Minibinder design against a Basidiomycota dihydrofolate reductase

This site on dihydrofolate reductase poses a problem of mixed chemistry: a nonpolar patch of methionine, phenylalanine, proline and alanine lies among arginines and lysines. A binder has to cover the patch while accommodating the long, positively charged side chains around it. All structures and effects on binding described here come from computation, not experiment.

Target sequence: MPDMKIPVPLTLIVAATSSHAIGRSSSLPWRLPKEMAYFARVTKGETRTSEDLNSATSEKDKNVVIMGRKSWEGIPDRFRPLQGRVNVVVSRQEDYNVATLADTHLANSLESCITHLQSLPTPINRVFLIGGAQLYTLGLTNPSKLYLTNRILLTRIKTDFENCDAFFPDFVKDQPGEWRRASHEELCEWVGFEVPRGDQKEKDRTGGEMVEYEFQMWIRKD

Starting binder, 84 residues: MAKLTERDEDTKVFELDGGSTIRLIFKDDGSVSVDLYDEDGELITNKPTIEQLKEGRDALVNVNDPNAMPIAMEVEMLIKELEQ

This is the structural model for those sequences.
């Protein structure tokens, strides 16, 4: 039997424009309820209806969402922690208070987050990085013995947005030959449900314009 | 216990424990209208009070459905617009 430790796979999940924009003035440039529902379903790991998940949640390992402090603070109080998932806030503020929240933890680095998660009595399942820009960059550029980013779930926003000030790394250009785009069938198999194929159109609730996007998965080559 | 169902792309229906319903209609201008119906299916109002909206939002926060959170956030934005 192999005796070596295998790094924890990390999946980045992100919605980014063709110009790689992910934020504007500490918020998303858009509000897309259907895309947000996709994020919630994927990160919860639901392959069944929510009613089935409620009856079986104690029987399954939970997924983890890791986010920076500003991303955490961008979630209104009543919607955090993100239900049905272990939440980890990454911050160097050692006294940042999340201890009173169910299944919510503070970590000062990605490595310490992984170590802490492995010490929990409940086994964890998939681990997602959900932002922001600094954390995405760390996950993509700083491999460690404890984790390896091997998957990006990318919602490619094909509509341009002005005045964006936060960006996702251009991983195809920056890491040439390291990533392949998975087929739609591979995406559906991995997330465990039928993802809408091809270009989607959704009304942006911030400005009323139609936004085009596509659900993609990128896998790191061996 | 509140239950969310989807009528179509732009309309979400939220059934409350007592059998009354909240219908959310997502409009082209980015706004959300909310209609309240009683347990007999009769329209109570198509302009619910801020308190009624807050009750619906809070009920949605506890629903374990991937669509519940985005809908609750849209109601939250409507509440903020009405309070300013």
């Amino acid at each position: 039997m192999p005796d070596m430790k295998i790094p924890v796979p990390l999946t980045l999940i992100v919605a980014a424009t063709s110009s790689h924009a992910i934020g504007r003035s500490s918020s998303l440039p858009w509000r897309l309820p259907k895309e947000m529902a996709y994020f919630a379903r994927v990160t919860k790991g639901e392959t069944r209806t929510s009613e089935d998940l409620n009856s079986a949640t104690s029987e399954k390992d939970k997924n983890v969402v890791i986010m920076g402090r500003k991303s955490w603070e961008g979630i209104p109080d009543r919607f955090r922690p993100l239900q049905g998932r272990v939440n980890v806030v990454v911050s160097r503020q050692e006294d940042y208070n999340v201890a009173t929240l169910a299944d919510t933890h503070l970590a000062n680095s990605l490595e310490s987050c992984i170590t802490h998660l492995q010490s929990l009595p409940t086994p964890i399942n998939r681990v997602f990085l959900i932002g922001g820009a600094q954390l995405y960059t760390l996950g993509l550029t700083n491999p460690s013995k404890l984790y390896l980013t091997n998957r990006i779930l990318l919602t490619r926003i094909k509509t341009d947005f002005e005045n964006c000030d936060a960006f996702f790394p251009d991983f195809v250009k920056d890491q040439p030959g390291e990533w392949r785009r998975a087929s739609h069938e591979e995406l559906c198999e991995w997330v465990g449900f039928e993802v809408p194929r091809g270009d989607q159109k959704e009304k942006d609730r911030t400005g009323g314009e139609m936004v085009e996007y596509e659900f993609q998965m990128w896998i790191r080559k061996d | 216990m509140a239950k969310l169902t989807e009528r179509d792309e732009d309309t979400k229906v939220f059934e409350l424990d007592g059998g009354s319903t909240i219908r959310l209609i997502f409009k082209d201008d980015g706004s959300v209208s909310v209609d309240l119906y009683d347990e007999d299916g009769e329209l109570i109002t198509n302009k619910p009070t801020i308190e009624q909206l807050k009750e619906g939002r809070d009920a949605l926060v506890n629903v374990n459905d991937p669509n519940a959170m985005p809908i609750a956030m849209e109601v939250e934005m409507l509440i903020k617009e009405l309070e300013q």

In the starting model, the binder's second helix lays Met69, Pro70, Ala72 and Met73 across the patch formed by the target's Pro33, Met36, Ala37, Phe79 and Leu82. The binder's Glu9, Glu74 and Glu76 pair with the target's Lys34, Arg31 and Arg78, respectively. Each candidate makes one or more replacements in the best design so far, initially this starting binder.

Candidate 1. I'd call Asp58Trp a heavy loser for predicted binding. Asp58, in the binder's first helix, only grazes the target's Arg78, and the variant cannot be placed reliably on the target. Removing a negative charge near that arginine could hurt, as could the bulk of tryptophan. Asp58 stays.

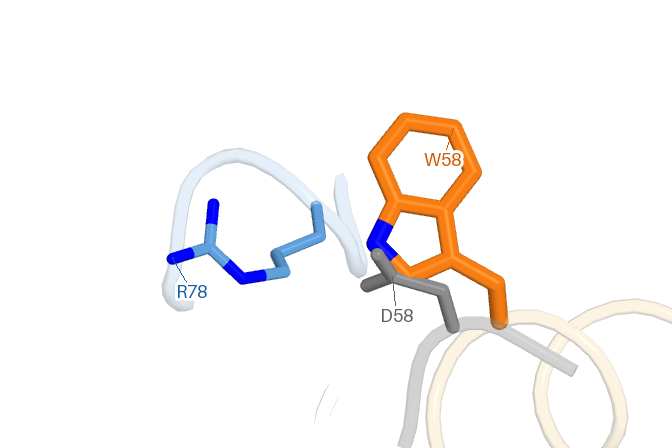
Asp58Trp beside the target's Arg78, with the old side chain in gray, the new one in orange and the target in blue. Here and below, any dashes link polar atoms that lie close in one sampled model; a bond that most other predictions lack is treated as absent in the text.

Candidate 2. Predicted binding after Pro70Gly+Glu76Gln is worse than that of the best design so far. Both positions are in the second helix: Pro70 rests on the target's Pro33, Met36 and Ala37, while Glu76 pairs with Arg78 and touches Phe79. Glycine removes a rigid nonpolar ring and glutamine removes a charge. With no dependable model of the complex, the effects cannot be separated, and neither replacement is kept.

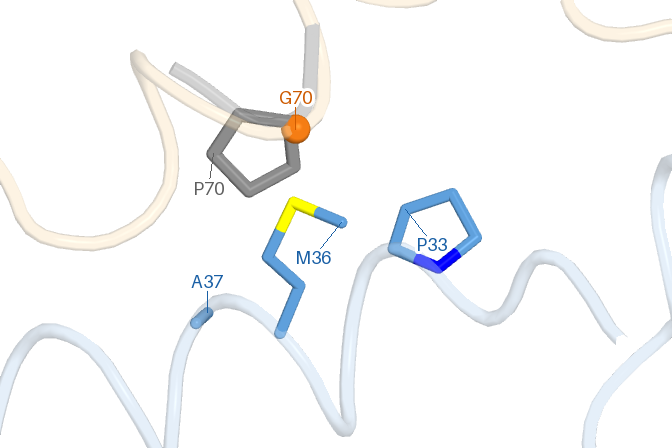
Pro70Gly with the target's Pro33, Met36 and Ala37.

Candidate 3. With Pro66Asp+Pro70Phe+Glu74Tyr, predicted affinity falls sharply. The binder's loop residue Pro66 had lain against the target's Arg41, Pro70 on the nonpolar patch, and Glu74 against Arg31, Pro33 and Arg205. The variant's placement is uncertain. Crowding at position 70, loss of the Glu74 salt bridge and a loosened loop are all plausible causes. All three are dropped.

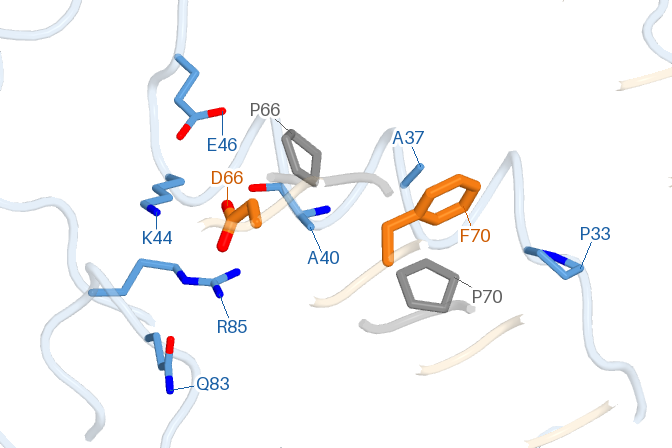
Pro66Asp and Pro70Phe among target residues including Pro33, Ala37, Ala40, Lys44 and Glu46.

Candidate 4. I'd call Asp58Trp+Glu74Tyr a clear loser, with a large predicted cost to binding. Two acids near target arginines become aromatics, and no reliable binding geometry emerges. Asp58Trp already fares very badly alone, so this says little about tyrosine at 74. The pair is discarded.

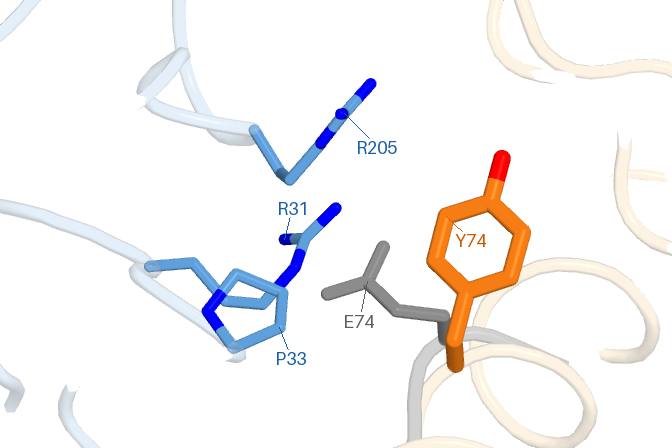
Glu74Tyr, with the variant overlaid on the earlier design's pose, near the target's Arg31, Pro33 and Arg205.

Candidate 5. Modelled binding after Glu76Tyr is on par with that of the best design so far. Tyrosine gives up the salt bridge to the target's Arg78, keeps contact with Phe79 and reaches Pro76. Elsewhere, the binder's Glu9 and Glu74 lose some packing. The ring's new contact may offset the lost charge pair, which is evidently dispensable here. Glu76 remains.

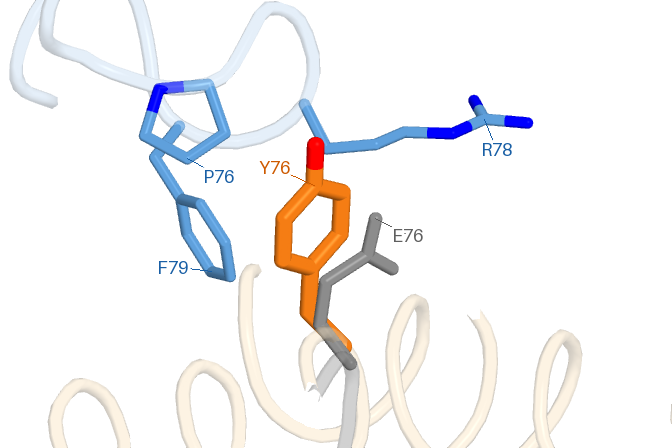
Glu76Tyr with the target's Pro76, Arg78 and Phe79.

Candidate 6. With Glu9Met+Glu74Leu, expected affinity drops steeply. These binder acids, one in a loop and one in the second helix, had formed salt bridges with the target's Lys34 and Arg31. Nonpolar side chains cannot do that, and the variant has no trustworthy placement. Glu74 is now common to three large losses, though always with other replacements. Both acids stay.

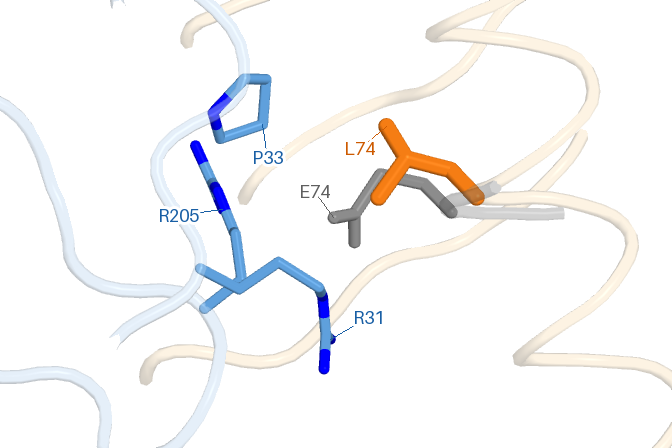
Glu74Leu, with the variant superimposed on the earlier design's pose, beside the target's Arg31, Pro33 and Arg205.

Candidate 7. I'd call Lys27Val+Asp28Arg+Pro66Ala neutral for predicted binding. Binder positions 27 and 28, at the end of the third strand, lose their backbone hydrogen bonds to the target's Arg205 and Lys203, and Glu9 lets go of Lys34. Ala66 keeps contact with the target's Arg41, adds Ala40 and makes a backbone hydrogen bond to Glu46. Gains and losses may cancel, and nothing carries forward.

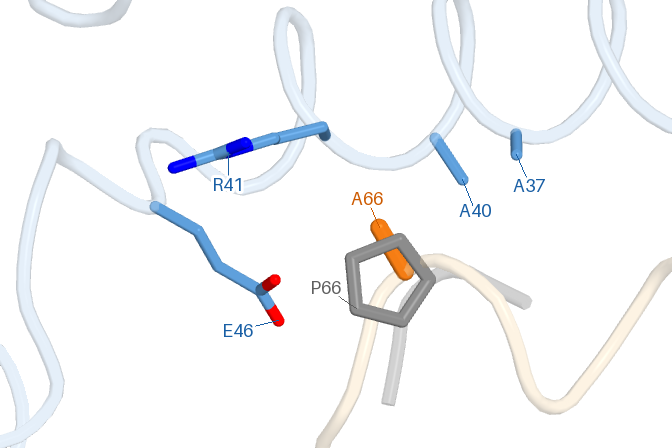
Pro66Ala with the target's Ala37, Ala40, Arg41 and Glu46.

Candidate 8. Computed binding after Lys3Asn matches that of the best design so far. Lys3, in the binder's first strand, only brushes the target's Glu51, and asparagine makes no lasting contact. There seems to be little to lose here, and Lys3 is retained.

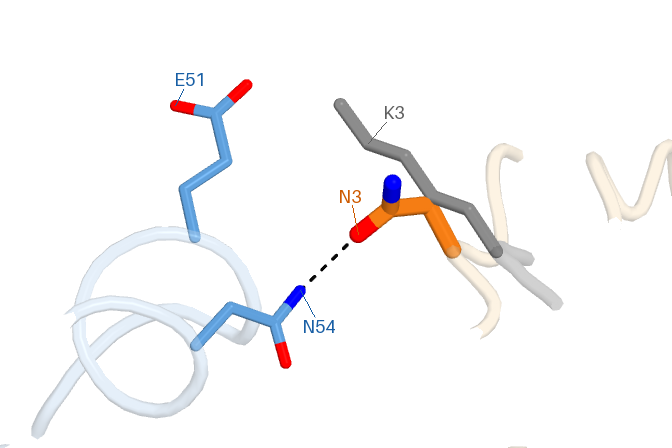
Lys3Asn near the target's Glu51 and Asn54.

Candidate 9. With Asp65His, predicted affinity rises. In the loop before the binder's second helix, aspartate had touched the target's Ser50. Histidine instead lies against Leu53 and Asn54, with a hydrogen bond between its backbone and that of Leu53. The binder's Lys3 and Leu4 also engage Asn54, and its Asn64 adds a backbone hydrogen bond to the target's Lys44. This target loop contains acids, so shedding a negative charge may let it settle closer. This becomes the best design so far.

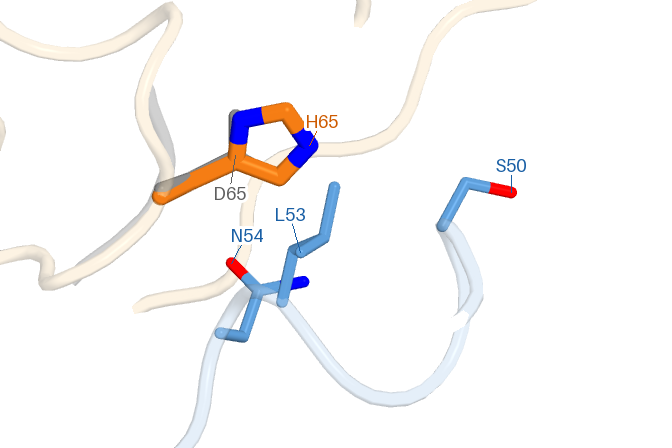
Asp65His with the target's Ser50, Leu53 and Asn54.

Candidate 10. I'd call Phe26Leu a winner for predicted binding. Phenylalanine, in the binder's third strand, had leaned on the target's Arg205, whereas leucine meets Pro33 and Lys34. The binder's Asp28 gains a salt bridge to Lys34, Asp29 a backbone hydrogen bond to Lys203, and Pro66 a contact with Ala40. A few contacts go, including the hydrogen bond from the binder's Gly30 to Arg205. The smaller side chain probably lets this edge sit more snugly, and it is adopted.

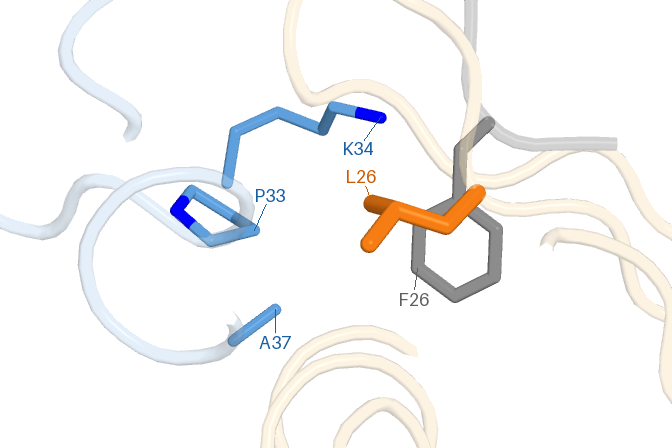
Phe26Leu, with the old binder overlaid on the new pose, by the target's Pro33, Lys34 and Ala37.

Candidate 11. Predicted binding after Pro66Ile is weaker than that of the best design so far. Isoleucine still touches the target's Arg41 and Glu46 but loses Ala40, and the binder's Asp28 loses its salt bridge to Lys34. Since alanine was tolerated within candidate 7, branched bulk seems a likelier problem than loss of the proline ring. Pro66 stays.

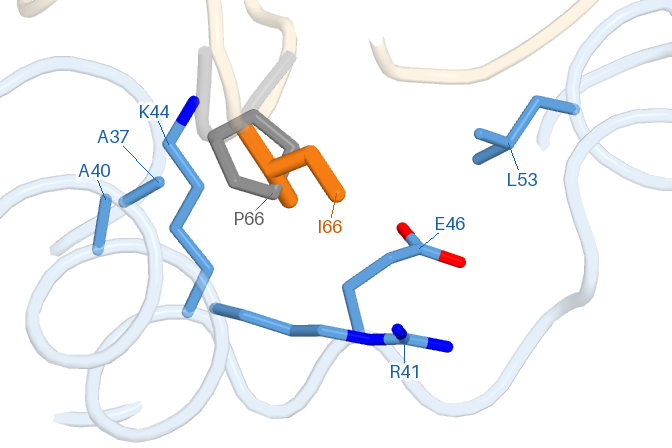
Pro66Ile among target residues including Ala40, Arg41 and Glu46.

Candidate 12. With Met77Glu, modelled affinity stays where it was. Both side chains, in the second helix, lie against the target's Arg31, but glutamate forms no salt bridge, and the binder's His65 loses its packing on Leu53. An acid near an arginine does not guarantee a gain. Met77 is kept.

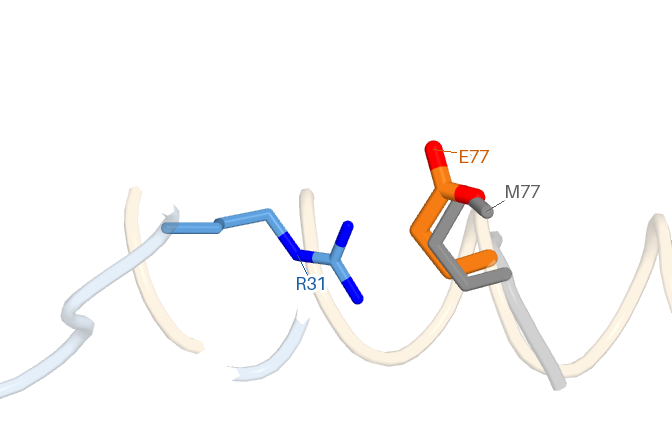
Met77Glu beside the target's Arg31.

Candidate 13. I'd call Arg7Lys neutral for computed binding. Arg7, in the binder's first strand, skims the target's Ser50, Glu51 and Asn54, while lysine holds no contact. Keeping the charge at a peripheral position seems to change little, and the replacement is set aside.

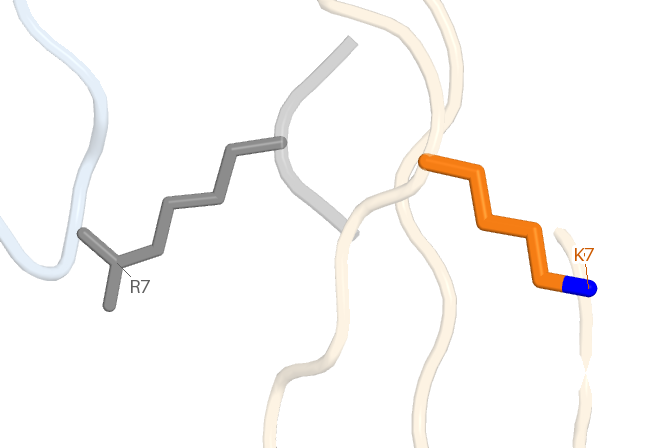
Arg7Lys, with the old binder overlaid on the new pose and no target residue near enough to draw.

Candidate 14. Predicted binding after Glu6Asp+Arg7Lys+Val34Lys is better than that of the best design so far. None of the new side chains, in the binder's first and fourth strands, holds a target contact. Elsewhere the binder loses its Asp10 salt bridge to the target's Lys34, the Asp29 backbone bond and the His65 packing on Leu53. The contacts do not explain the gain. Arg7Lys alone was neutral, which points to the other two or to the combination. All three carry forward.

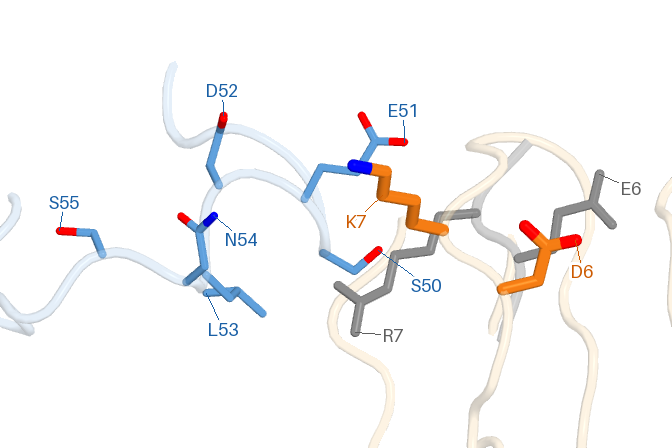
Arg7Lys and Glu6Asp with the target's stretch from Ser50 to Ser55.

Candidate 15. With Lys12Leu+Asn67Val, expected affinity rises. Position 12, in the binder's second strand, loses a glancing contact with the target's Ser50. Position 67, in the second helix, grazes Ala37 before and after. The binder's Glu9 and Glu74 gain salt bridges to the target's Arg41 and Arg205, and Asp29 regains its bond to Lys203, while Met77 leaves Arg31. The benefit looks indirect and cannot be assigned to either replacement. Both are kept.

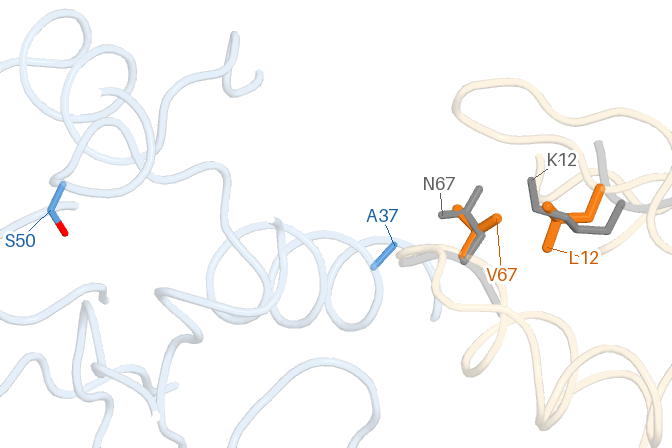
Asn67Val and Lys12Leu with the target's Ala37 and Ser50.

Candidate 16. I'd call Met69Tyr neutral for predicted binding. Tyrosine keeps this second-helix position against the target's Met36 and Phe79 and adds Leu82, but the binder's Met73 loses Met36. The larger ring seems to trade one nonpolar contact for another, so Met69 stays.

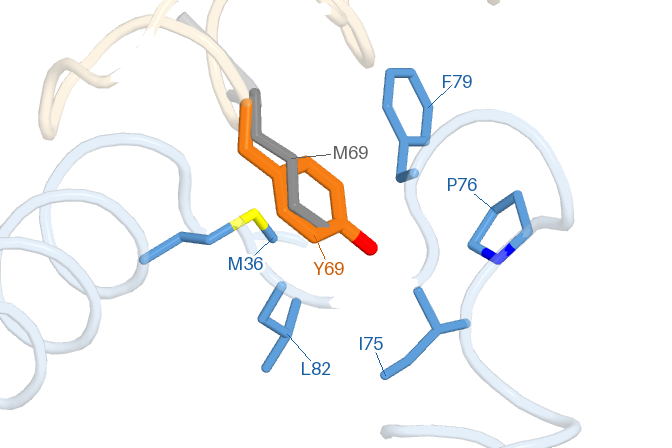
Met69Tyr with the target's Met36, Ile75, Pro76, Phe79 and Leu82.

The best design overall is candidate 15, which differs from the start by Glu6Asp+Arg7Lys+Lys12Leu+Phe26Leu+Val34Lys+Asp65His+Asn67Val. It is predicted to bind far better than the starting binder, and its interface is modelled with confidence.

Final binder: MAKLTDKDEDTLVFELDGGSTIRLILKDDGSVSKDLYDEDGELITNKPTIEQLKEGRDALVNVNHPVAMPIAMEVEMLIKELEQ

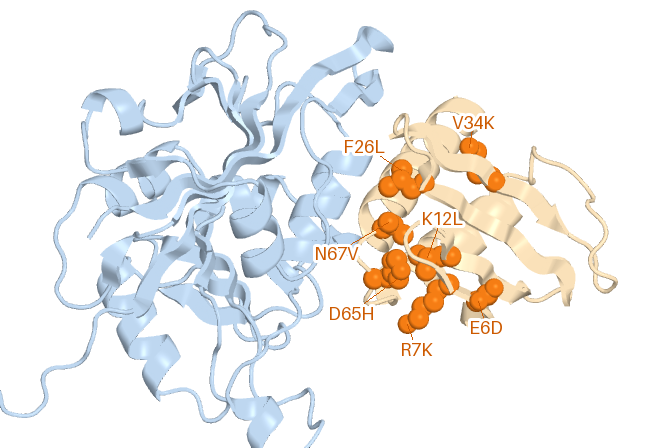
The final complex, with the target in pale blue, the binder in pale orange and side chains that differ from the start as orange spheres.

The predictions favor a nonpolar center with acids around it. The binder's Val61, Met69, Pro70, Ala72 and Met73 cover the target's Pro33, Met36, Ala37 and Phe79. Tyrosine is tolerated at binder positions 69 and 76 without gain. Around this center, the models prefer leucine to phenylalanine at 26, histidine to aspartate at 65, and a compact residue at 66.

On the rim, the final model pairs the binder's Asp58 and Glu76 with the target's Arg78, Glu74 with Arg31 and Arg205, Glu9 with Arg41, and Asp28 with Lys34. The binder's Asn64 and Asp29 add hydrogen bonds to the target's Lys44 and Lys203. The predictions argue most directly against tryptophan at 58 and isoleucine at 66. They also favor keeping Pro70 and Glu74: every candidate that replaces either fares worse, although neither is ever replaced alone.